# Substitutions in a minibinder against an ACT domain-containing protein

The target was an ACT domain-containing protein from the PVC group.

Target sequence: MSNALCSVVKGKQISVFLDDKPGTLANVAAVLGSHHINIYALSLAEGIGHGYVRLVVNKHDEARQILHDAGELVMERDVLLLELSNQPGSLGVIAQVLSEKGINLDYAYCAGGPSVDKGLIVIKVDDTDKALEVLSTTH

Starting binder sequence: HPSEEEVRKDLYRLILEFLERYVAQTGDVKFAELALKFMKVATNKSLLRLLHFALSESDINIPVPQEYYERYQ

Predicted structure:
């Protein structure tokens, strides 16, 4: 685990409510890009009868306000941002460590490609502060 | 004259802003309890979808019971 986990920090995620119309995600990305906001990680998710997108960005508070002012329906939450070595099974090791400490992993998504040495992993757990402590002390 | 879609989206934005203020003043647990009670009895699917989004994607750590998904599939 310590060889795989390079860093862990608490971060923030923006969720944007999407209708089913084509181009809604493209518009969110365009609005953020026009304000020089970089998207570090993105995941499309499905709720009850609707879609939404989860975003981690370089300027969270600005991005949230920009999307809100553009008329988007947004929510935010705490997540953990992990830098992992791009090795097979790295996320599985993290999930096992959290499970052994009684921390539920609700979801995770990755940003990175096959040609990079490290990947950004976004995870949402039921107890963010405990998970941060656990992963920081065992890394 | 704003379209029906624009009015609905504006109303939903106001609802989310009100819920954020309510959580800040009263705590996550009271918000989640109220939202779950409304999800149990409400018949308006758009409102229920908004409430589910607010619970699942906000900084509230109370899981939505699985039975609520059955009402909207």
């Amino acid at each position: 685990m310590s060889n795989a986990l390079c860093s862990v920090v608490k971060g923030k995620q923006i969720s944007v409510f999407l209708d089913d119309k084509p181009g809604t995600l493209a518009n969110v990305a365009a609005v953020l890009g026009s304000h020089h906001i970089n998207i570090y990680a993105l995941s499309l998710a499905e709720g009850i009868g609707h879609g939404y997108v989860r975003l981690v960005v370089n300027k969270h508070d600005e991005a949230r306000q920009i999307l809100h002012d553009a008329g988007e329906l947004v929510m935010e939450r705490d997540v953990l941002l992990l830098e992992l070595s791009n090795q097979p099974g790295s996320l599985g090791v993290i999930a096992q460590v959290l499970s052994e400490k009684g921390i539920n992993l609700d979801y995770a998504y990755c940003a990175g490609g096959p040609s990079v040495d490290k990947g950004l992993i976004v995870i949402k757990v039921d107890d963010t502060d405990k998970a941060l402590e656990v992963l920081s002390t065992t890394h | 004259h704003p379209s029906e879609e624009e009015v609905r989206k504006d109303l939903y934005r106001l609802i989310l802003e009100f819920l954020e203020r309510y959580v800040a003043q009263t705590g996550d647990v009271k918000f989640a309890e109220l939202a779950l009670k409304f999800m149990k009895v409400a018949t308006n699917k758009s409102l229920l979808r908004l409430l589910h989004f607010a619970l699942s994607e906000s900084d509230i750590n109370i899981p939505v019971p699985q039975e609520y998904y059955e009402r909207y599939q």

All structures and effects described here are computational predictions, and none was checked by experiment.

(1) E20Q+V29T was predicted to bind better than the starting design. In binder helix 1, E20 had formed a salt bridge with target R64; the uncharged Q20 instead lay against target M75 and E76 and hydrogen-bonded to the E76 backbone. Binder R13 gained contact with target G71, while binder E17 lost its hydrogen bond to target H68. Position 29 in helix 2 made no steady contact before or after, so Q20 seemed the likelier contributor, although it was not tested alone. This design became the parent, the basis for further substitutions and comparisons.

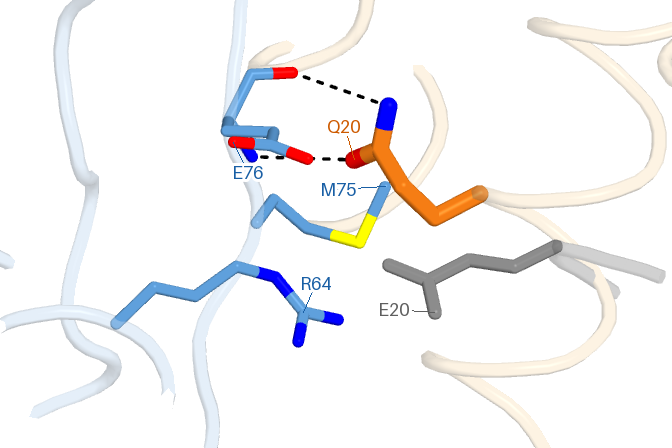
E20Q, with the old side chain in gray, the new one in orange, and target R64, M75 and E76 in blue. Only one of the repeated predictions is pictured each time, with dashes for its possible hydrogen bonds; the discussion ignores those that don't recur across predictions.

(2) D59S was predicted to be neutral. The aspartate, in a binder loop, had rested against target R77 and hydrogen-bonded to the backbone of target D78, close to that residue's negative charge. Serine only grazed target E76 and R77, and binder E17 regained its bond to target H68. Relief of charge repulsion may have offset the lost contacts. The parent was retained.

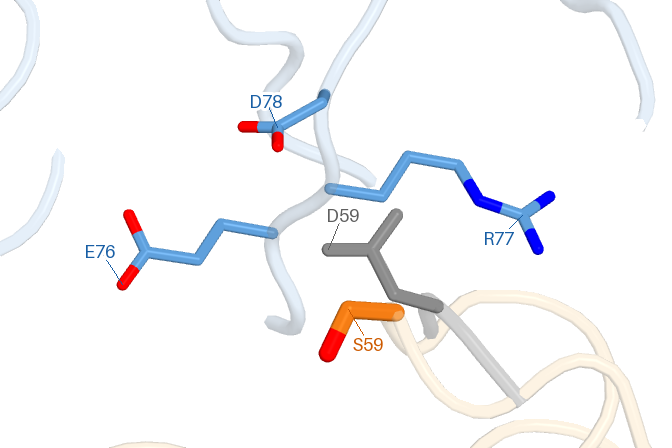
D59S beside target E76, R77 and D78.

(3) S56Y was predicted to bind worse and was discarded. S56, in binder helix 3, had hydrogen-bonded through its backbone to target R77. The tyrosine design could not be placed reliably on the target, leaving its contacts unknown, but a bulky ring may have been hard to fit where the main chain approached so closely.

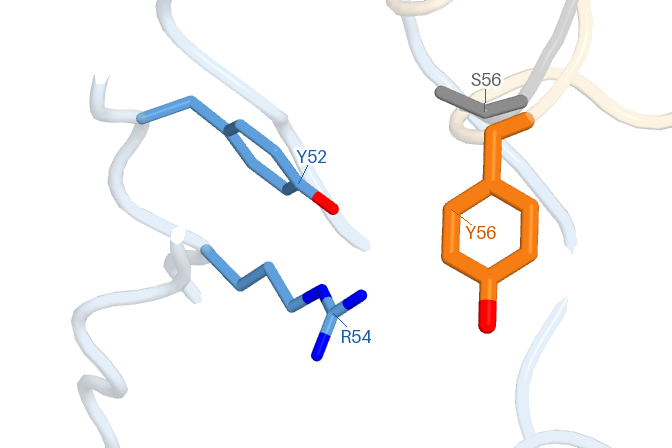
S56Y with target Y52 and R54.

(4) S58Y+D59Q was predicted to be deleterious and was not kept. In the parent, both loop residues engaged target R77, S58 through a backbone hydrogen bond, and D59 also bonded to the backbone of target D78. The new binding mode was uncertain. The earlier tolerance of D59S pointed toward the tyrosine as the cause, but an effect of glutamine could not be excluded.

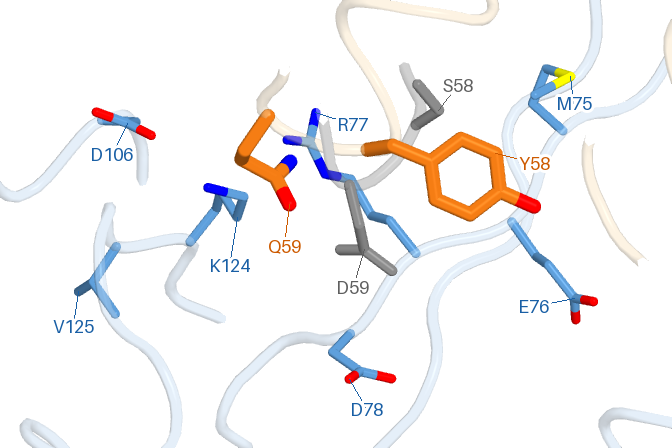
S58Y+D59Q laid onto the parent's pose, with target residues including E76, R77, D78 and K124.

(5) F53S+S58A was predicted to bind far worse and was rejected. F53, in binder helix 3, had nestled among target S15, V16, F17, Y52, V74 and M75, a largely hydrophobic strand surface. No dependable pose emerged for the new design. A small polar serine would probably leave that surface poorly covered, although S58A, at a residue whose backbone bonded to target R77, may have shared responsibility.

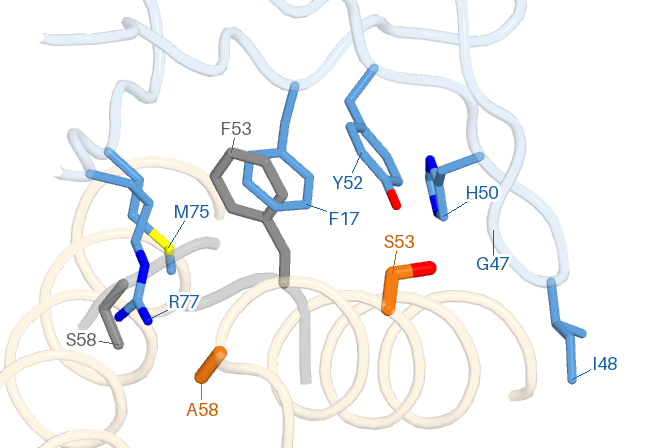
F53S+S58A with target residues including F17, Y52, M75 and R77.

(6) E57N left predicted binding about the same, and the parent stood. In binder helix 3, E57 had hydrogen-bonded to target S15 and Y52 and formed a salt bridge with target R54. Asparagine kept the S15 bond and lay against target Y52, M75 and R77, while binder R49 gained a hydrogen bond to the backbone of target L18. The salt bridge thus appeared dispensable when a polar amide made other contacts.

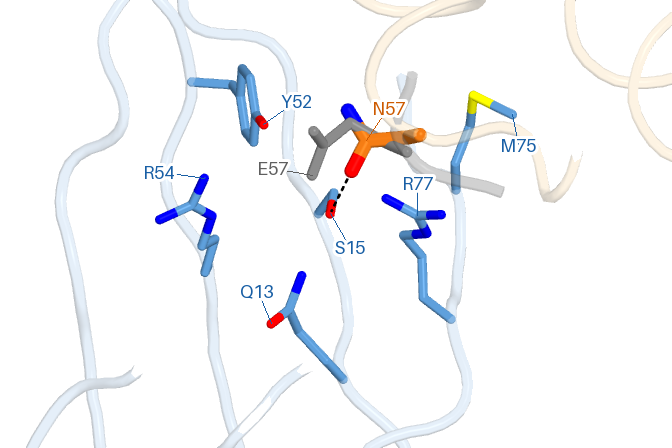
E57N among target Q13, S15, Y52, R54, M75 and R77.

(7) For E17N, the predicted effect was neutral. In the parent, E17 of helix 1 only brushed target R64 and H68, and the shorter asparagine made no persistent contact. Binder R49 picked up a contact with target H50. There was apparently little to lose at position 17, and the substitution was not adopted.

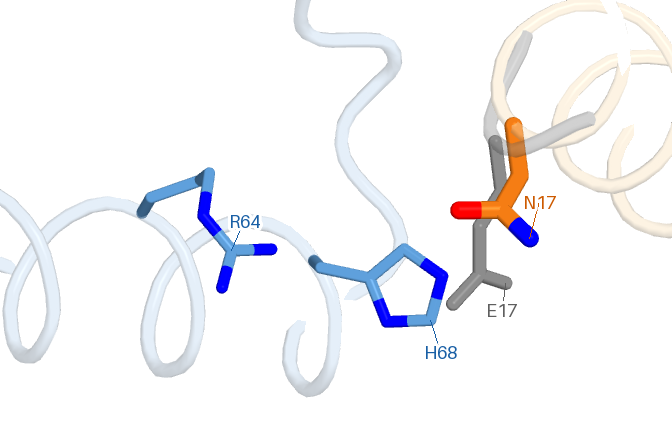
E17N near target R64 and H68.

(8) Y12L was predicted to bind worse than the parent and was dropped. The tyrosine in binder helix 1 had leaned on target L73, whereas the leucine design had no well-defined placement. Hydrophobic character alone seemed insufficient here, perhaps because leucine lacks the reach or the polar tip of tyrosine.

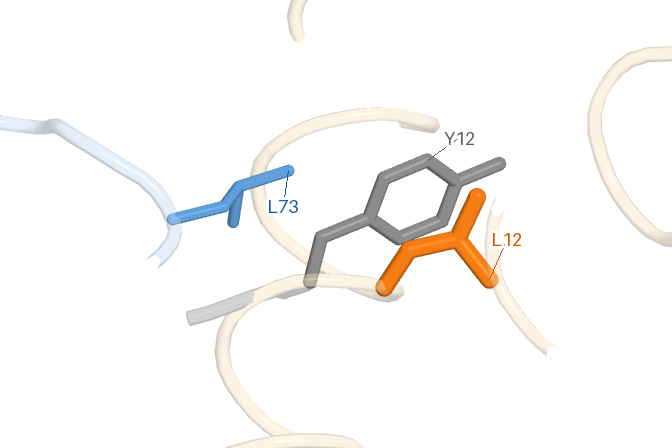
Y12L next to target L73.

(9) Y12I+E17L was predicted to be deleterious and was set aside. It replaced the tyrosine that met target L73 and the glutamate that skimmed target R64 and H68, and the resulting pose was too uncertain to interpret. Given the outcomes of Y12L and E17N, a short branched side chain at binder position 12 was the more plausible cause, but neither substitution was isolated.

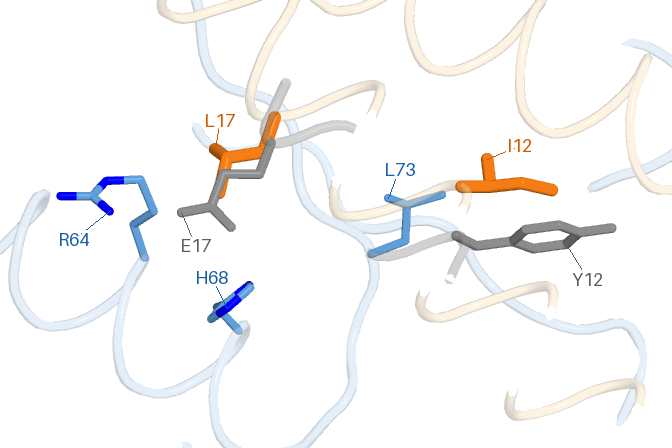
Y12I+E17L with target R64, H68 and L73.

(10) E17Q+R49A was predicted to bind about as well as the parent, which was retained. Binder Q17 stayed in marginal contact with target H68. In helix 3, R49 had contacted target G49, whereas alanine met target F17, and neighboring binder L50 gained contacts with target F17 and L73. This added hydrophobic packing may have balanced two losses: the salt bridge from binder E5 to target K21, and the contact of binder Y12 with target L73.

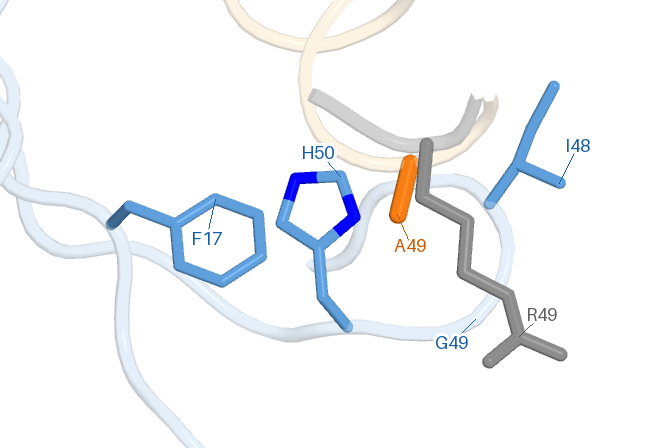
R49A with target F17, I48, G49 and H50.

(11) The prediction for E5G+Y12R was neutral, and neither substitution was carried forward. In binder helix 1, glycine removed the salt bridge to target K21, while arginine preserved the contact that tyrosine had made with target L73. Arginine, like tyrosine, is long and ends in a polar group, which may explain why it was tolerated where the leucine and isoleucine designs fared worse.

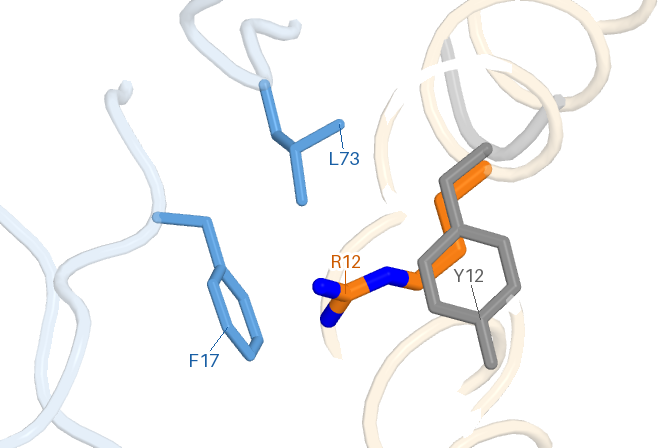
Y12R beside target F17 and L73.

(12) K9L made no appreciable difference to predicted binding and was not kept. The lysine in binder helix 1 had lain at the fringe of target G71 and L73, and leucine likewise scarcely reached L73. Binder E5 lost its salt bridge with target K21. The position was probably too peripheral for a hydrophobic side chain to bury much surface.

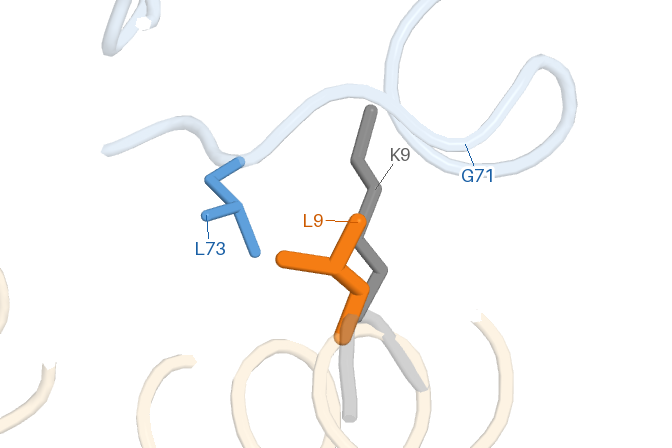
K9L near target G71 and L73.

(13) E57M was predicted to be strongly deleterious and was rejected. No reliable binding mode was found. Methionine could not reproduce the glutamate's hydrogen bonds to target S15 and Y52 or its salt bridge with target R54. Because uncharged asparagine had been tolerated, lost hydrogen bonding was a better explanation than lost charge.

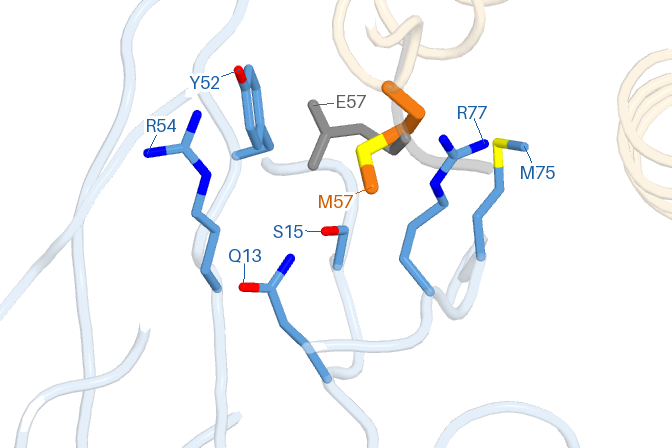
E57M among target Q13, S15, Y52, R54, M75 and R77.

(14) With E57D, the design was predicted to bind far worse, so the parent stood. Aspartate kept the charge on a shorter side chain, yet the binder could not be positioned with confidence. Length alone did not account for this, since asparagine is similar in size. Possibly a carboxylate was costly here unless it reached target S15, Y52 and R54 as glutamate did, whereas a neutral amide could settle for other partners.

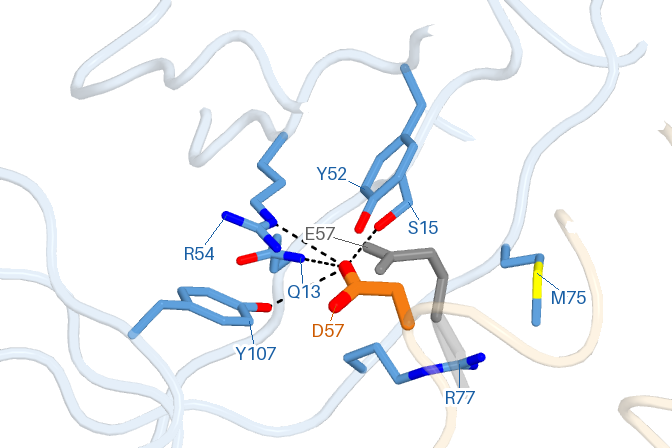
E57D with target residues including S15, Y52, R54 and Y107.

(15) S56T was predicted to be beneficial, and this design became the parent. The serine in helix 3 had made a backbone hydrogen bond to target R77, which threonine touched only lightly. Binder E17 regained its hydrogen bond to target H68, and binder R21 came near the like-charged target R64. These contacts did not clearly explain the gain, though the position appeared to suit a small addition better than a tyrosine ring.

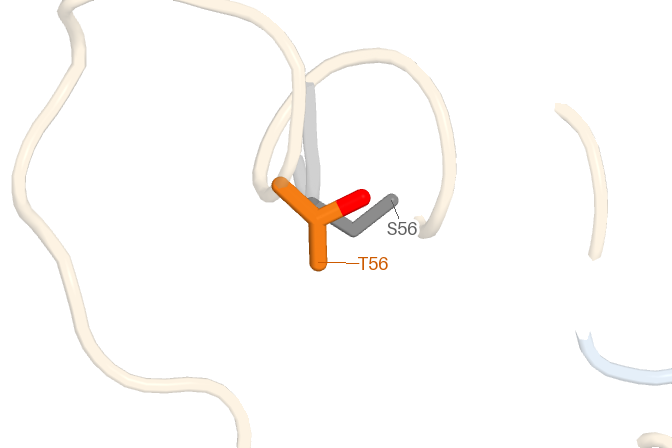
S56T, with no target residue near enough to be drawn.

(16) L16E was predicted to bind far better. The leucine in binder helix 1 had covered target L73 and M75, but glutamate made no steady contact, and the binder shifted on the target. Binder F18 and Y22 now met target M75, and binder D28 formed a salt bridge with target R64. Binder K9 left target L73, and binder R13 left target H68 and G71. A charge facing a hydrophobic patch probably disfavored the old pose and promoted one that brought aromatic side chains to the patch. This design became the parent.

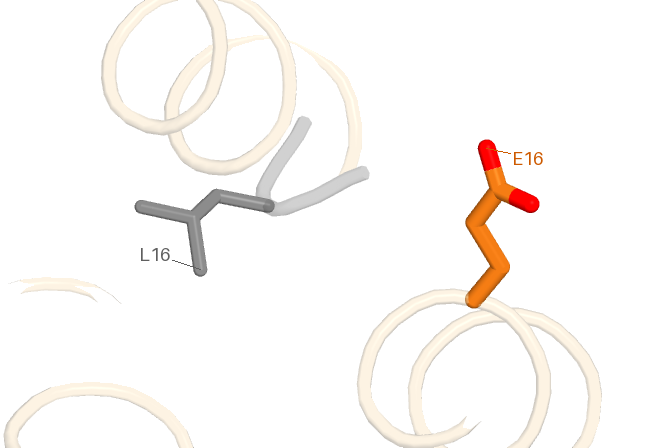
L16E, with the old binder laid onto the new pose and no target residue close enough to draw.

(17) F31S was predicted to be strongly deleterious and was discarded. In the shifted pose, F31 of binder helix 2 lay across target L73, V74 and M75. Serine instead hydrogen-bonded to target H68 and the backbone of target V74. Among other changes, binder L34 lost contact with target L73, and binder D28 lost its salt bridge with target R64. The new hydrogen bonds apparently could not replace a ring covering this hydrophobic surface.

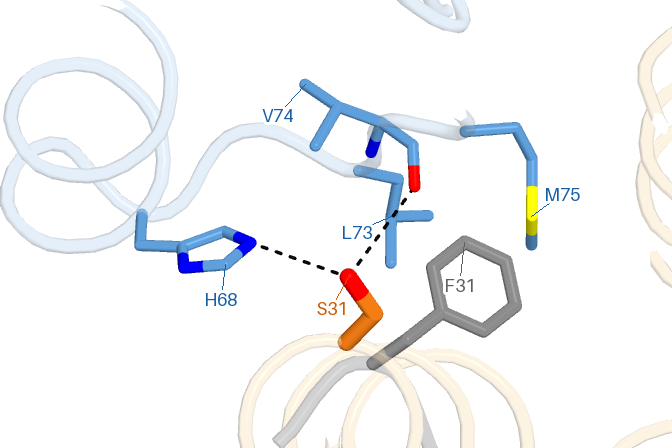
F31S with target H68, L73, V74 and M75.

(18) Y22T was predicted to bind far worse and was not adopted. The tyrosine in binder helix 1 had rested on target M75; threonine had no lasting contact, and the pose shifted. Binder F18, D28 and K30 lost their respective contacts with target M75, R64 and H68. Binder Y12 returned to target L73 and binder R13 to target H68, which also hydrogen-bonded to binder E16. This resemblance to the earlier arrangement suggested that Y22 helped hold the more favorable pose.

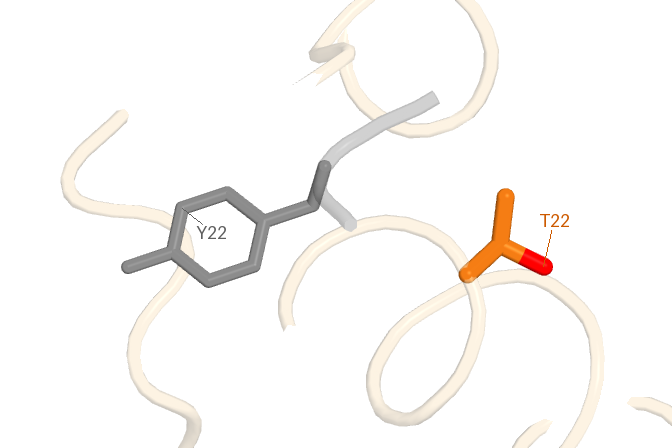
Y22T, with the old binder superimposed on the new pose and no target residue within drawing range.

(19) A54F was predicted to be neutral, and the parent was retained. At this position in binder helix 3, both alanine and phenylalanine made only glancing contact with target M75. Binder K45 gained contact with target I48, and binder R49 with target D19 and G51. However, binder F18, D28 and F38 lost their respective contacts with target M75, R64 and L73. The larger ring seemed to redistribute contacts without net benefit.

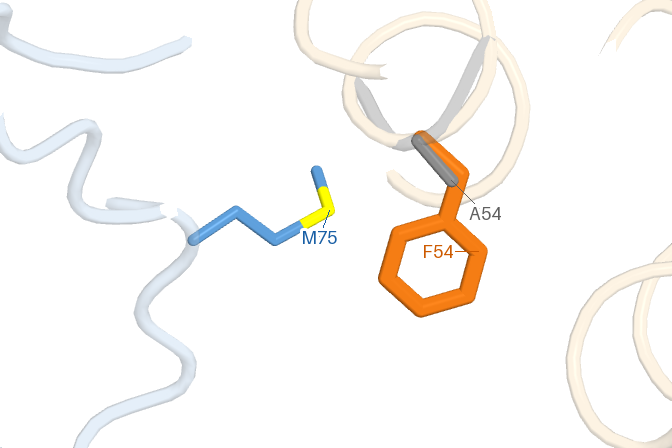
A54F next to target M75.

The best overall was design 16, which carried L16E+E20Q+V29T+S56T. It was predicted to bind far better than the starting design, and its interface was modelled with confidence.

Final binder sequence: HPSEEEVRKDLYRLIEEFLQRYVAQTGDTKFAELALKFMKVATNKSLLRLLHFALTESDINIPVPQEYYERYQ

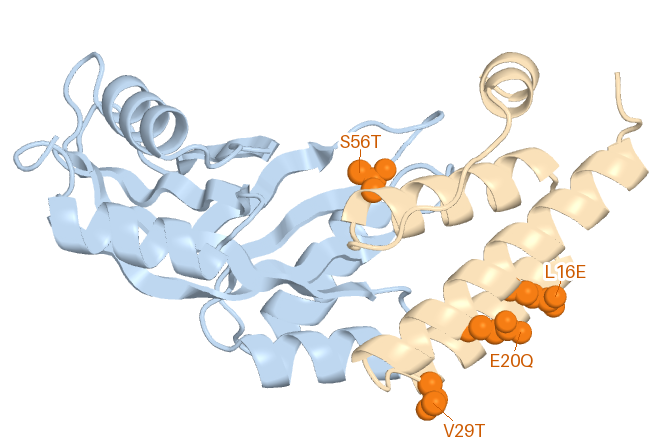
The whole final complex, with the target in pale blue, the binder in pale orange, and side chains that differ from the start as orange spheres.

Overall, the predictions favored a binder that covered the target's hydrophobic strand surface with large, mostly aromatic side chains. Binder F31 lay over target L73, V74 and M75, binder F18 and Y22 met M75, and binder F53 spanned target S15, V16, F17, Y52 and M75. Single substitutions supported the importance of F31 and Y22, whereas the evidence for F53 came from a pair. Binder L34, F38 and L50 extended this cover around target L73 and F17, and binder L48, R49, H52 and Y69 gathered around I48 in a target loop.

Polar contacts bordered this core. At binder position 57, the predictions favored glutamate or asparagine, each hydrogen-bonded to target S15. They preferred threonine at position 56, whose backbone bonded to target R77 in the final complex. Binder D28 and D59 paired with target R64 and R77, although D59 had been replaceable by serine in the earlier pose. At position 16, glutamate was strongly favored over leucine, apparently through its effect on the pose. The substitutions to avoid, on these predictions, were small polar residues in place of the aromatic anchors, methionine or aspartate at 57, and tyrosine at 56 and possibly 58. In the earlier pose, leucine and possibly isoleucine at 12 were also disfavored.